Designing a minibinder against PaaJ

The target is the PaaJ subunit of bacterial phenylacetate-CoA oxygenase: MAVQIAEVEGYLAQVKDPEIPVLSVLDMGVVRAIRPFEEEGVEIDLTPTYSGCPAMSTISFDIVAELEAQGIHPVKINMVLSPAWTTDWLTEEGRKKLRAYGIAPPEGQAGRIDALFGEAPQPACPRCDSRNTKQLSQFGSTACKALYQCQDCKEPFDYFKCH

The starting design is a 74-residue minibinder with three helices: SRVRRMVEEMKETVYRMARLLKKRGKKKAPRARRKYERFRRLLSKYLAKGRLSRREARELFRLHRIFKRVLANA

A model of the two together, with the target as the first chain:
């Protein structure tokens, strides 16, 4: 039976990012291509995020283990390093999950432009949507995040920085 | 290194067990399936964090030996 790519995508939605487990590998945009491989298998192109090799070893293992458990074999993983992963590849579903979890999602090209001109972004508060937000630290719970506080509802939150 | 080779063997053991359990159907061998899921989770944790507790490491090695024997007899 030829593999159905939509079914493979459904299985991959169950594989979580080890650093941000609310997001799947699809939400993160690290899965760049899924192709039939041999009669019943798949070939998958993965691009590492900013975190690099250790996260990708876990992600590769989790992907192969999940697909094999679903009856898809063989599974071939290619590491594709160019173009480099960018926060622009986060899906809209991934951005929604980040907000629901209390993390302001990256603002894409606008956020990168602001950073080039030395301006701190003013992300919307994930709790109340206010843009009256203040950066408390350029480093939040990890180096890839910045710590903010909403000035209207007073809640602190992380902002997932553009990359 | 010896540790790296062991980890690669553990990954292959996970993949082969996934295929074997898929062939058997999900209603068969519920205890083996629970042990398999534990083995898979411990290995994924080790890959993500680079370490396990002493108890977790002993459990990982024990489960690996069990599943190697299952595969050798399959």
């Amino acid at each position: 039976m030829a593999v159905q790519i939509a079914e493979v995508e459904g299985y991959l939605a169950q594989v979580k990012d080890p650093e941000i487990p609310v997001l799947s590998v699809l939400d993160m945009g690290v899965v760049r291509a899924i192709r039939p491989f041999e009669e019943e298998g798949v070939e998958i192109d993965l691009t590492p995020t900013y975190s690099g090799c250790p996260a990708m070893s876990t992600i590769s293992f989790d992907i192969v283990a999940e697909l094999e458990a679903q009856g898809i074999h063989p599974v071939k993983i290619n590491m594709v390093l160019s173009p480099a992963w960018t926060t622009d590849w986060l899906t809209e579903e991934g951005r929604k999950k980040l907000r629901a979890y209390g993390i302001a999602p990256p603002e894409g090209q606008a956020g990168r432009i602001d950073a080039l001109f030395g301006e701190a972004p003013q992300p919307a508060c994930p709790r109340c949507d206010s843009r009256n937000t203040k950066q408390l630290s350029q480093f939040g719970s990890t180096a890839c995040k910045a710590l903010y506080q909403c000035q209207d509802c007073k809640e602190p939150f992380d902002y997932f920085k553009c990359h | 290194s010896r540790v790296r080779r062991m980890v690669e063997e553990m990954k292959e053991t996970v993949y082969r067990m996934a295929r074997l359990l898929k062939k058997r159907g999900k209603k068969k061998a519920p205890r083996a399936r629970r042990k398999y899921e534990r083995f898979r989770r411990l290995l994924s944790k080790y890959l993500a964090k680079g370490r396990l507790s002493r108890r977790e490491a002993r459990e990982l090695f024990r489960l690996h030996r069990i599943f190697k024997r299952v595969l050798a007899n399959a």

The site lies mainly along one target helix, where the aromatic F61 sits among T58, V64, A65, A69 and the acidic D62, E66 and E68. Binder helices 1 and 2 surround that ring with K11, V14, Y15, R40, L43, S44 and L47. Binder R19 and R40 form salt bridges with target E68 and E66, respectively.

Every structure here is predicted, and every outcome is a model's judgment of the interface, with nothing measured in a lab. Each trial makes several replacements in the incumbent, the best design so far. Replacements are always in the binder, and target residues are identified as such.

What happens with R19->T in helix 1 and A48->E in helix 2? The pair is predicted to destabilize the complex greatly. In the incumbent, R19 pairs with target E68 and hydrogen bonds to target H73, while A48 rests against target T58. The variant cannot be placed reliably, so its contacts are unknown. Threonine probably lacks the reach to stand in for arginine, and glutamate brings negative charge toward an already acidic surface.

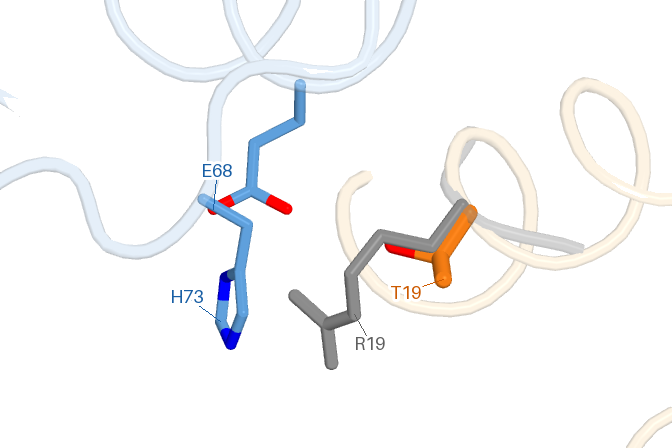
R19->T is overlaid on the incumbent's pose near target E68 and H73, with the old side chain gray, the new one orange and target residues blue. In every panel, a dashed line is a polar contact in that particular model; the discussion ignores those that don't recur across predictions.

How does the binder fare with V14->L, R19->Y, L47->R and A48->E? A large destabilization is predicted, and no dependable binding arrangement emerges. V14 and L47 normally touch target F61 from different helices. Arginine at 47 would put a charge beside that ring, and tyrosine at 19 cannot form a salt bridge. Either could contribute, but the four replacements cannot be separated.

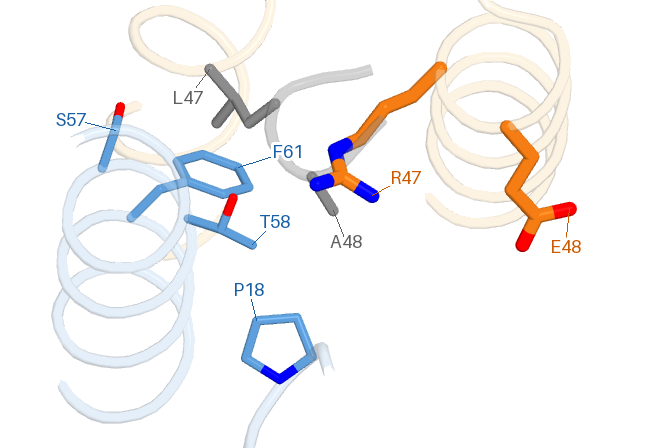
L47->R and A48->E are superimposed on the incumbent's pose, with target P18, S57, T58 and F61.

What do T13->V in helix 1 and K49->E in helix 2 do? They are predicted to destabilize the complex, so the starting design stays. Neither position touches the target consistently, before or after, and the contacts do not explain the result.

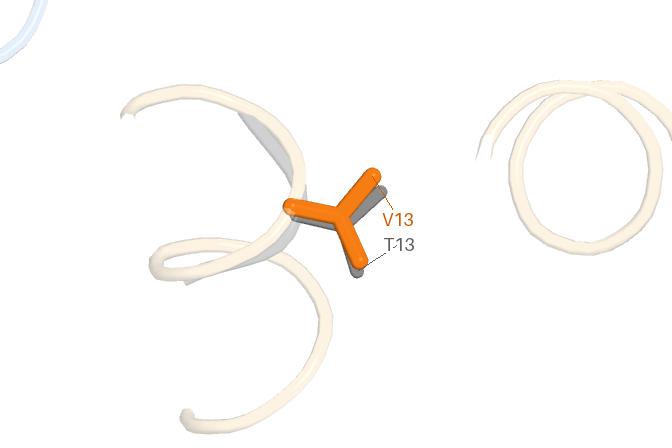
T13->V is shown with no target residue near enough to draw.

What follows from A18->T in helix 1 with L47->F in helix 2? The modelled complex is much less stable, with no trustworthy placement of the binder. A18 lies against target E68 and A69, and L47 against target T58 and F61. Both replacements add bulk, which may crowd these spots, and the branched threonine is also less suited to a helix than alanine.

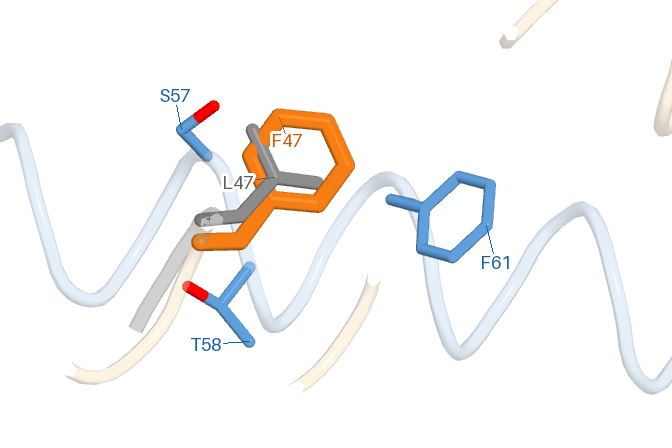
L47->F is set on the incumbent's pose beside target S57, T58 and F61.

How about A18->Y, K22->T, R40->N and L43->V together? This set is predicted to destabilize the complex severely. In the incumbent, K22 reaches target Q70 and G71, R40 and L43 touch target F61, and R40 also pairs with target E66. The new contacts are uncertain, but shortening three side chains while greatly enlarging a fourth plausibly spoils the fit of both helices.

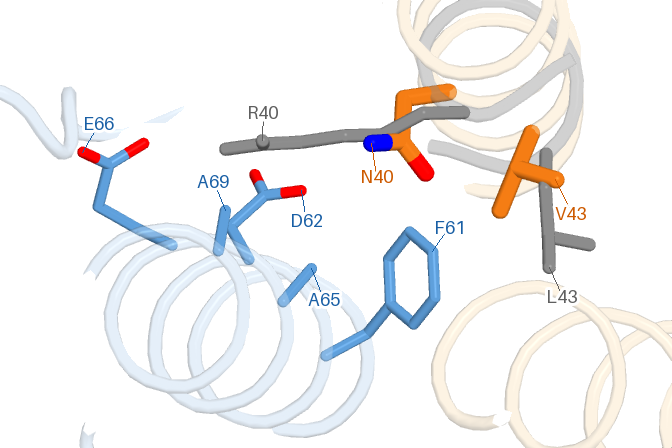
R40->N and L43->V are overlaid on the incumbent's pose, facing target F61, D62, A65, E66 and A69.

What is the effect of the neighboring replacements L47->W and A48->T? The prediction is a far less stable complex, without a well-defined binding position. Both original residues lie against target T58 and hydrogen bond to it through their backbones. Such bonds need a close approach, which a bulky tryptophan or a branched threonine might obstruct.

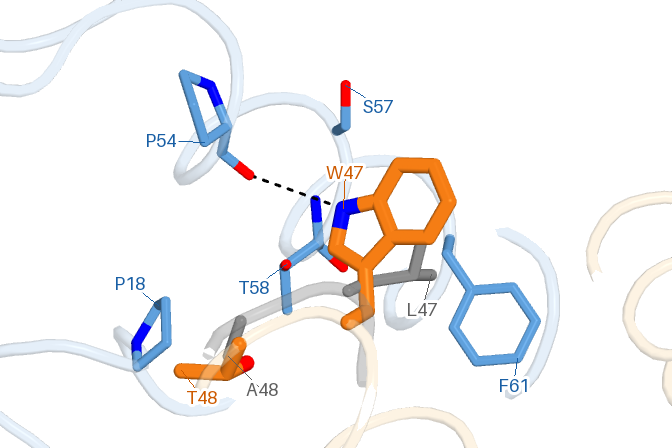
L47->W and A48->T appear with target P18, P54, S57, T58 and F61.

How does helix 1 take R19->K and K22->F? These replacements are expected to destabilize the complex strongly, and their contacts cannot be assigned. Lysine keeps the positive charge but lacks arginine's broad guanidinium group, which may be needed to engage target E68 and H73 together. Phenylalanine could equally be responsible, since it puts a rigid ring where a flexible lysine meets target Q70 and G71.

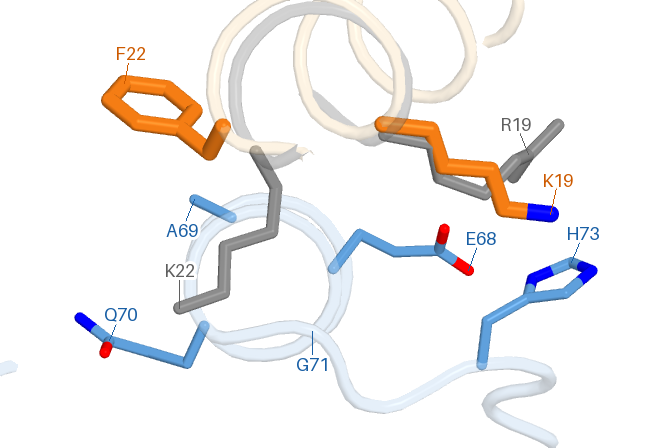
K22->F and R19->K are placed on the incumbent's pose near target E68, A69, Q70, G71 and H73.

What comes of K11->R, R19->A, Y36->E and L47->R? Predicted stability falls sharply, leaving the binder's position unresolved. K11 and L47 normally flank target F61, whereas Y36 only grazes target A65. Alanine cannot make the polar contacts of R19, and arginine replaces a nonpolar side chain at 47. Both are plausible costs, though neither is tested alone.

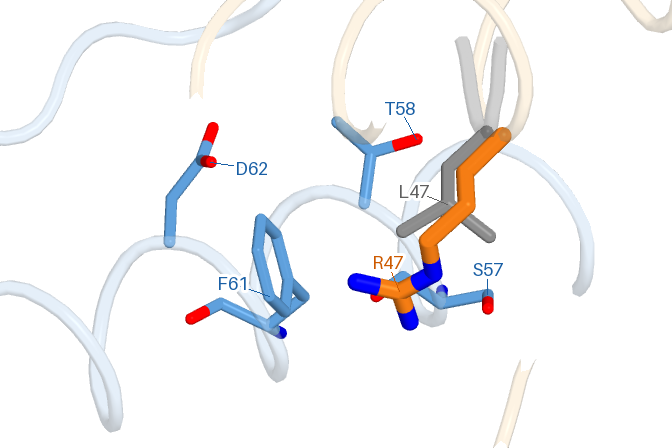
L47->R is superimposed on the incumbent's pose beside target S57, T58, F61 and D62.

What happens with A48->F in helix 2 and R51->Y in the following loop? The pair is predicted to stabilize the complex, and this variant becomes the incumbent. Where alanine touches only target T58, phenylalanine also reaches target P18, E19 and A55. Position 48 keeps its backbone hydrogen bond to target T58, although L47 loses its own. Position 51 has no lasting target contact in either form. The added surface covered by F48 is therefore the likelier source of the gain, but the trial does not isolate it.

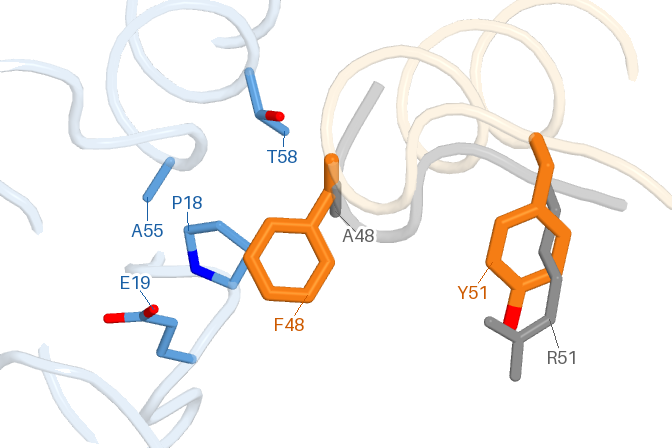
A48->F and R51->Y are shown with target P18, E19, A55 and T58.

How does this incumbent respond to A18->G and S44->A? The computed result is a large destabilization, with no reliable placement. Glycine removes the methyl group that meets target E68 and A69, and it tends to loosen helices. Alanine removes the hydroxyl of S44, a residue that hydrogen bonds to target D62. Small as they are, either group may help seat the binder.

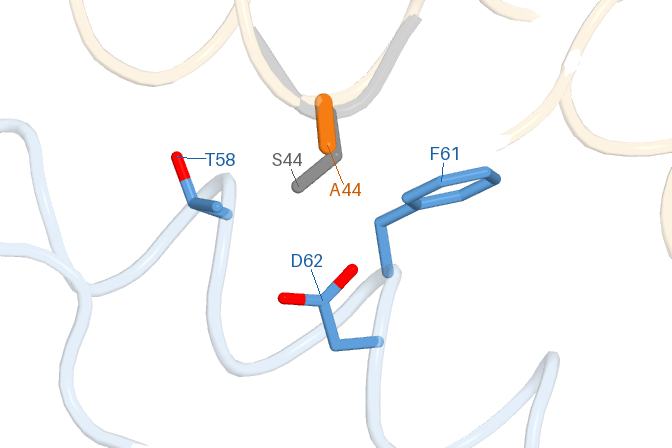
S44->A is overlaid on the incumbent's pose near target T58, F61 and D62.

What about R19->S in helix 1 with S44->N in helix 2? They are predicted to destabilize the complex heavily, and the new contacts remain unknown. Both new side chains can form hydrogen bonds, but that ability depends on geometry. Serine is probably too short to span target E68 and H73, and asparagine may not meet target D62 as S44 does.

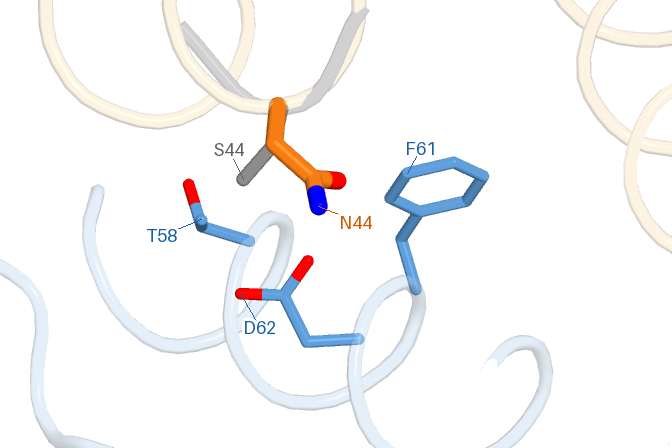
S44->N is set on the incumbent's pose with target T58, F61 and D62.

Where do R19->L and F48->K lead? The complex is modelled as far less stable, and the binder finds no convincing position. Leucine puts a nonpolar side chain where arginine pairs with target E68. Lysine might in principle pair with target E19, but it gives up the flat ring that covers target P18 and A55. The chemistry appears less well matched at both positions.

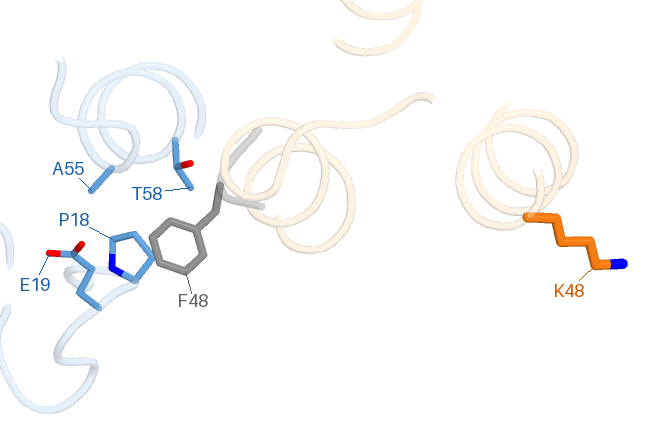
F48->K is superimposed on the incumbent's pose among target P18, E19, A55 and T58.

What do K11->D and R19->T, both in helix 1, bring? A major destabilization is predicted, with no clear binding arrangement. K11 lies against target F61, presumably using its long hydrocarbon stem, which aspartate lacks. Threonine cannot keep the salt bridge at 19, and together the replacements make this helix less positive opposite an acidic site.

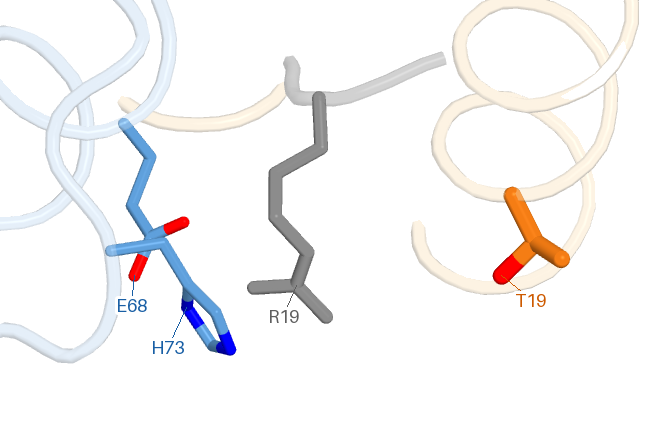
R19->T is placed on the incumbent's pose next to target E68 and H73.

How do F48->H and K49->E in helix 2 compare with the incumbent? They are predicted to destabilize the complex. Histidine still touches target P18 and T58, keeps the backbone hydrogen bond and adds a hydrogen bond to target E19, but it no longer lies against target A55. The polar contact may not repay the lost packing. However, K49->E, which makes no stable target contact, also appears in an earlier unfavorable trial, so histidine cannot take all the blame with any certainty.

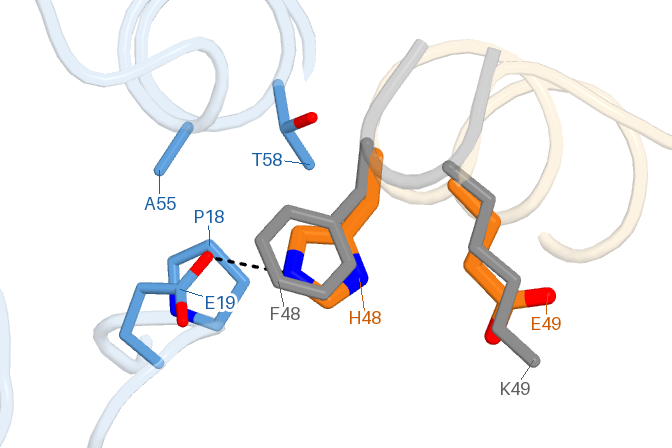
F48->H and K49->E appear with target P18, E19, A55 and T58.

What results from F39->M and F48->Y in helix 2, with R54->E and F67->L in helix 3? The combination is predicted to destabilize the complex greatly. The binder shifts: Y48 holds none of the contacts of F48, K22 leaves target G71, and E54 now touches target F139, outside the original site. Positions 39 and 67 make no consistent target contact in either design. Tyrosine's extra hydroxyl may fit poorly, though the other replacements could also drive the shift.

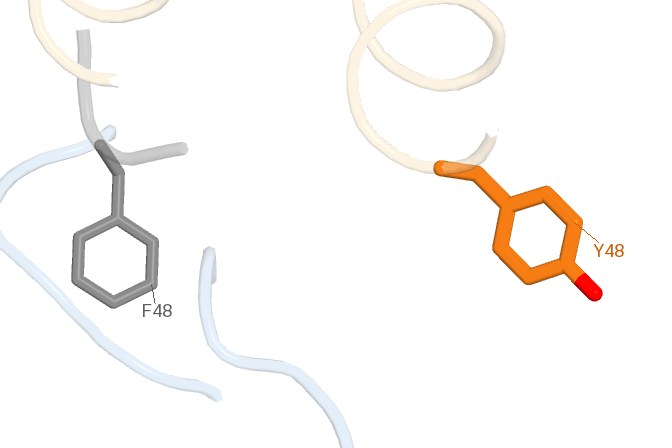
F48->Y is shown with the incumbent laid onto the variant's pose and no target residue near enough to draw.

What happens with E9->A, F39->M, S44->R and, in the binder's own helix 3, F61->K? Together they are predicted to stabilize the complex, and all four pass into the new incumbent. R44 forms a salt bridge with target D62 in place of serine's hydrogen bond, and lies along target T58, F61 and D62. Elsewhere, K22 gains contact with target A69, while L47 loses contact with target T58. The other three replaced positions have no persistent target contacts. Arginine's reach and charge offer the most direct explanation, although E9->A and F61->K also make the binder more positive and may contribute.

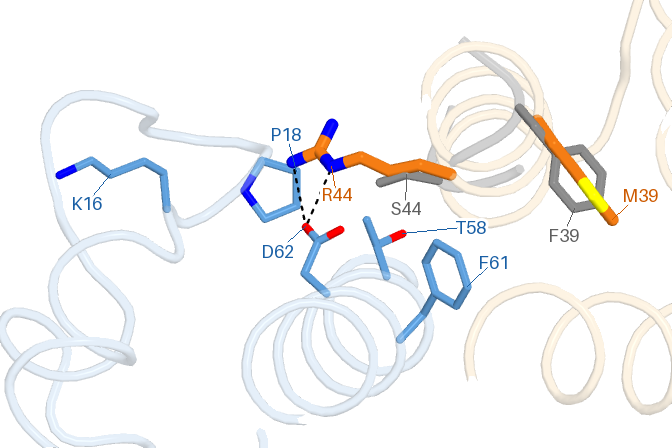
S44->R and F39->M are drawn with target K16, P18, T58, F61 and D62.

How do V14->L and Y15->E in helix 1 fare? The predicted complex is strongly destabilized, and the binder cannot be positioned with confidence. In the incumbent, Y15 spreads across target F61, V64, A65 and E68, with V14 also against target F61. Glutamate removes that aromatic cover and would bring a like charge near target E68. This seems the larger disturbance, though leucine may add crowding.

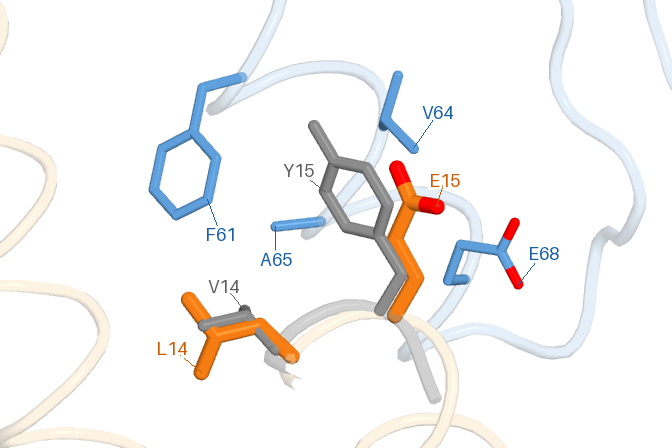
Y15->E and V14->L are overlaid on the incumbent's pose with target F61, V64, A65 and E68.

What is the effect of V14->M, R19->S, K22->Y and R40->H? They are predicted to destabilize the complex by a wide margin. M14 still touches target F61, but S19 only brushes target E68 and A69, and Y22 keeps target A69 while losing target Q70 and G71. H40 stays against target F61 and hydrogen bonds to target D62, giving up the salt bridge with target E66. The lost charge pairs at 19 and 40 probably outweigh the new hydrogen bond.

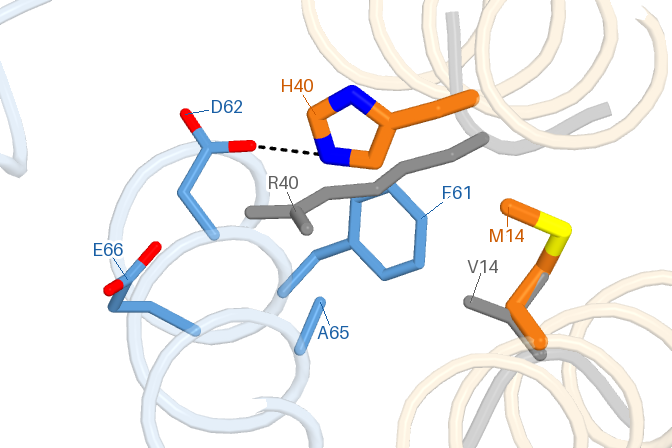
R40->H and V14->M are shown with target F61, D62, A65 and E66.

The best design overall carries E9->A, F39->M, S44->R, A48->F, R51->Y and F61->K. It is predicted to form a far more stable complex than the starting design, and its interface is modelled with confidence.

Its sequence is: SRVRRMVEAMKETVYRMARLLKKRGKKKAPRARRKYERMRRLLRKYLFKGYLSRREARELKRLHRIFKRVLANA

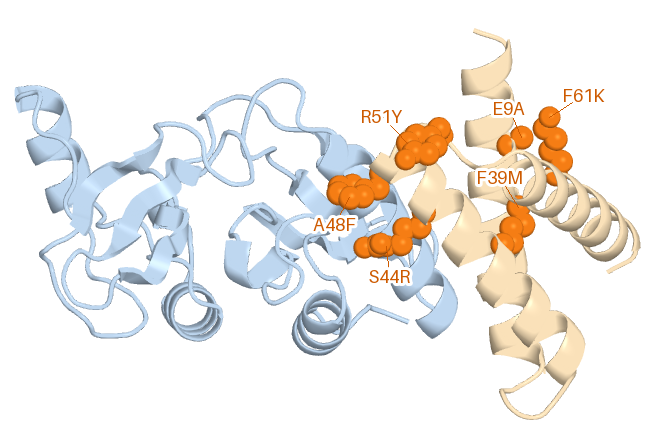
The whole final complex has the target in pale blue and the binder in pale orange, with side chains that differ from the start as orange spheres.

The predictions favor a binder that encloses target F61 and meets the surrounding acids with long, positive side chains. Binder V14, Y15, L43 and L47 supply nonpolar and aromatic surface around the ring, assisted by K11. Arginines at binder positions 19, 40 and 44 pair with target E68, E66 and D62, respectively. At one end of the site, a small A18 and a flexible K22 fit around target A69. At the other, phenylalanine at 48 reaches target P18, E19, A55 and T58.

The predictions disfavor every variant that replaces R19, even with lysine, and every one that puts arginine or an aromatic ring at 47. At 48, variants with histidine, tyrosine or lysine fall behind the phenylalanine design. It also appears best to avoid resizing A18, shortening R40 or adding acidic residues on or near the binding face. Because replacements always come in groups, these preferences are inferences from combined outcomes and modelled contacts.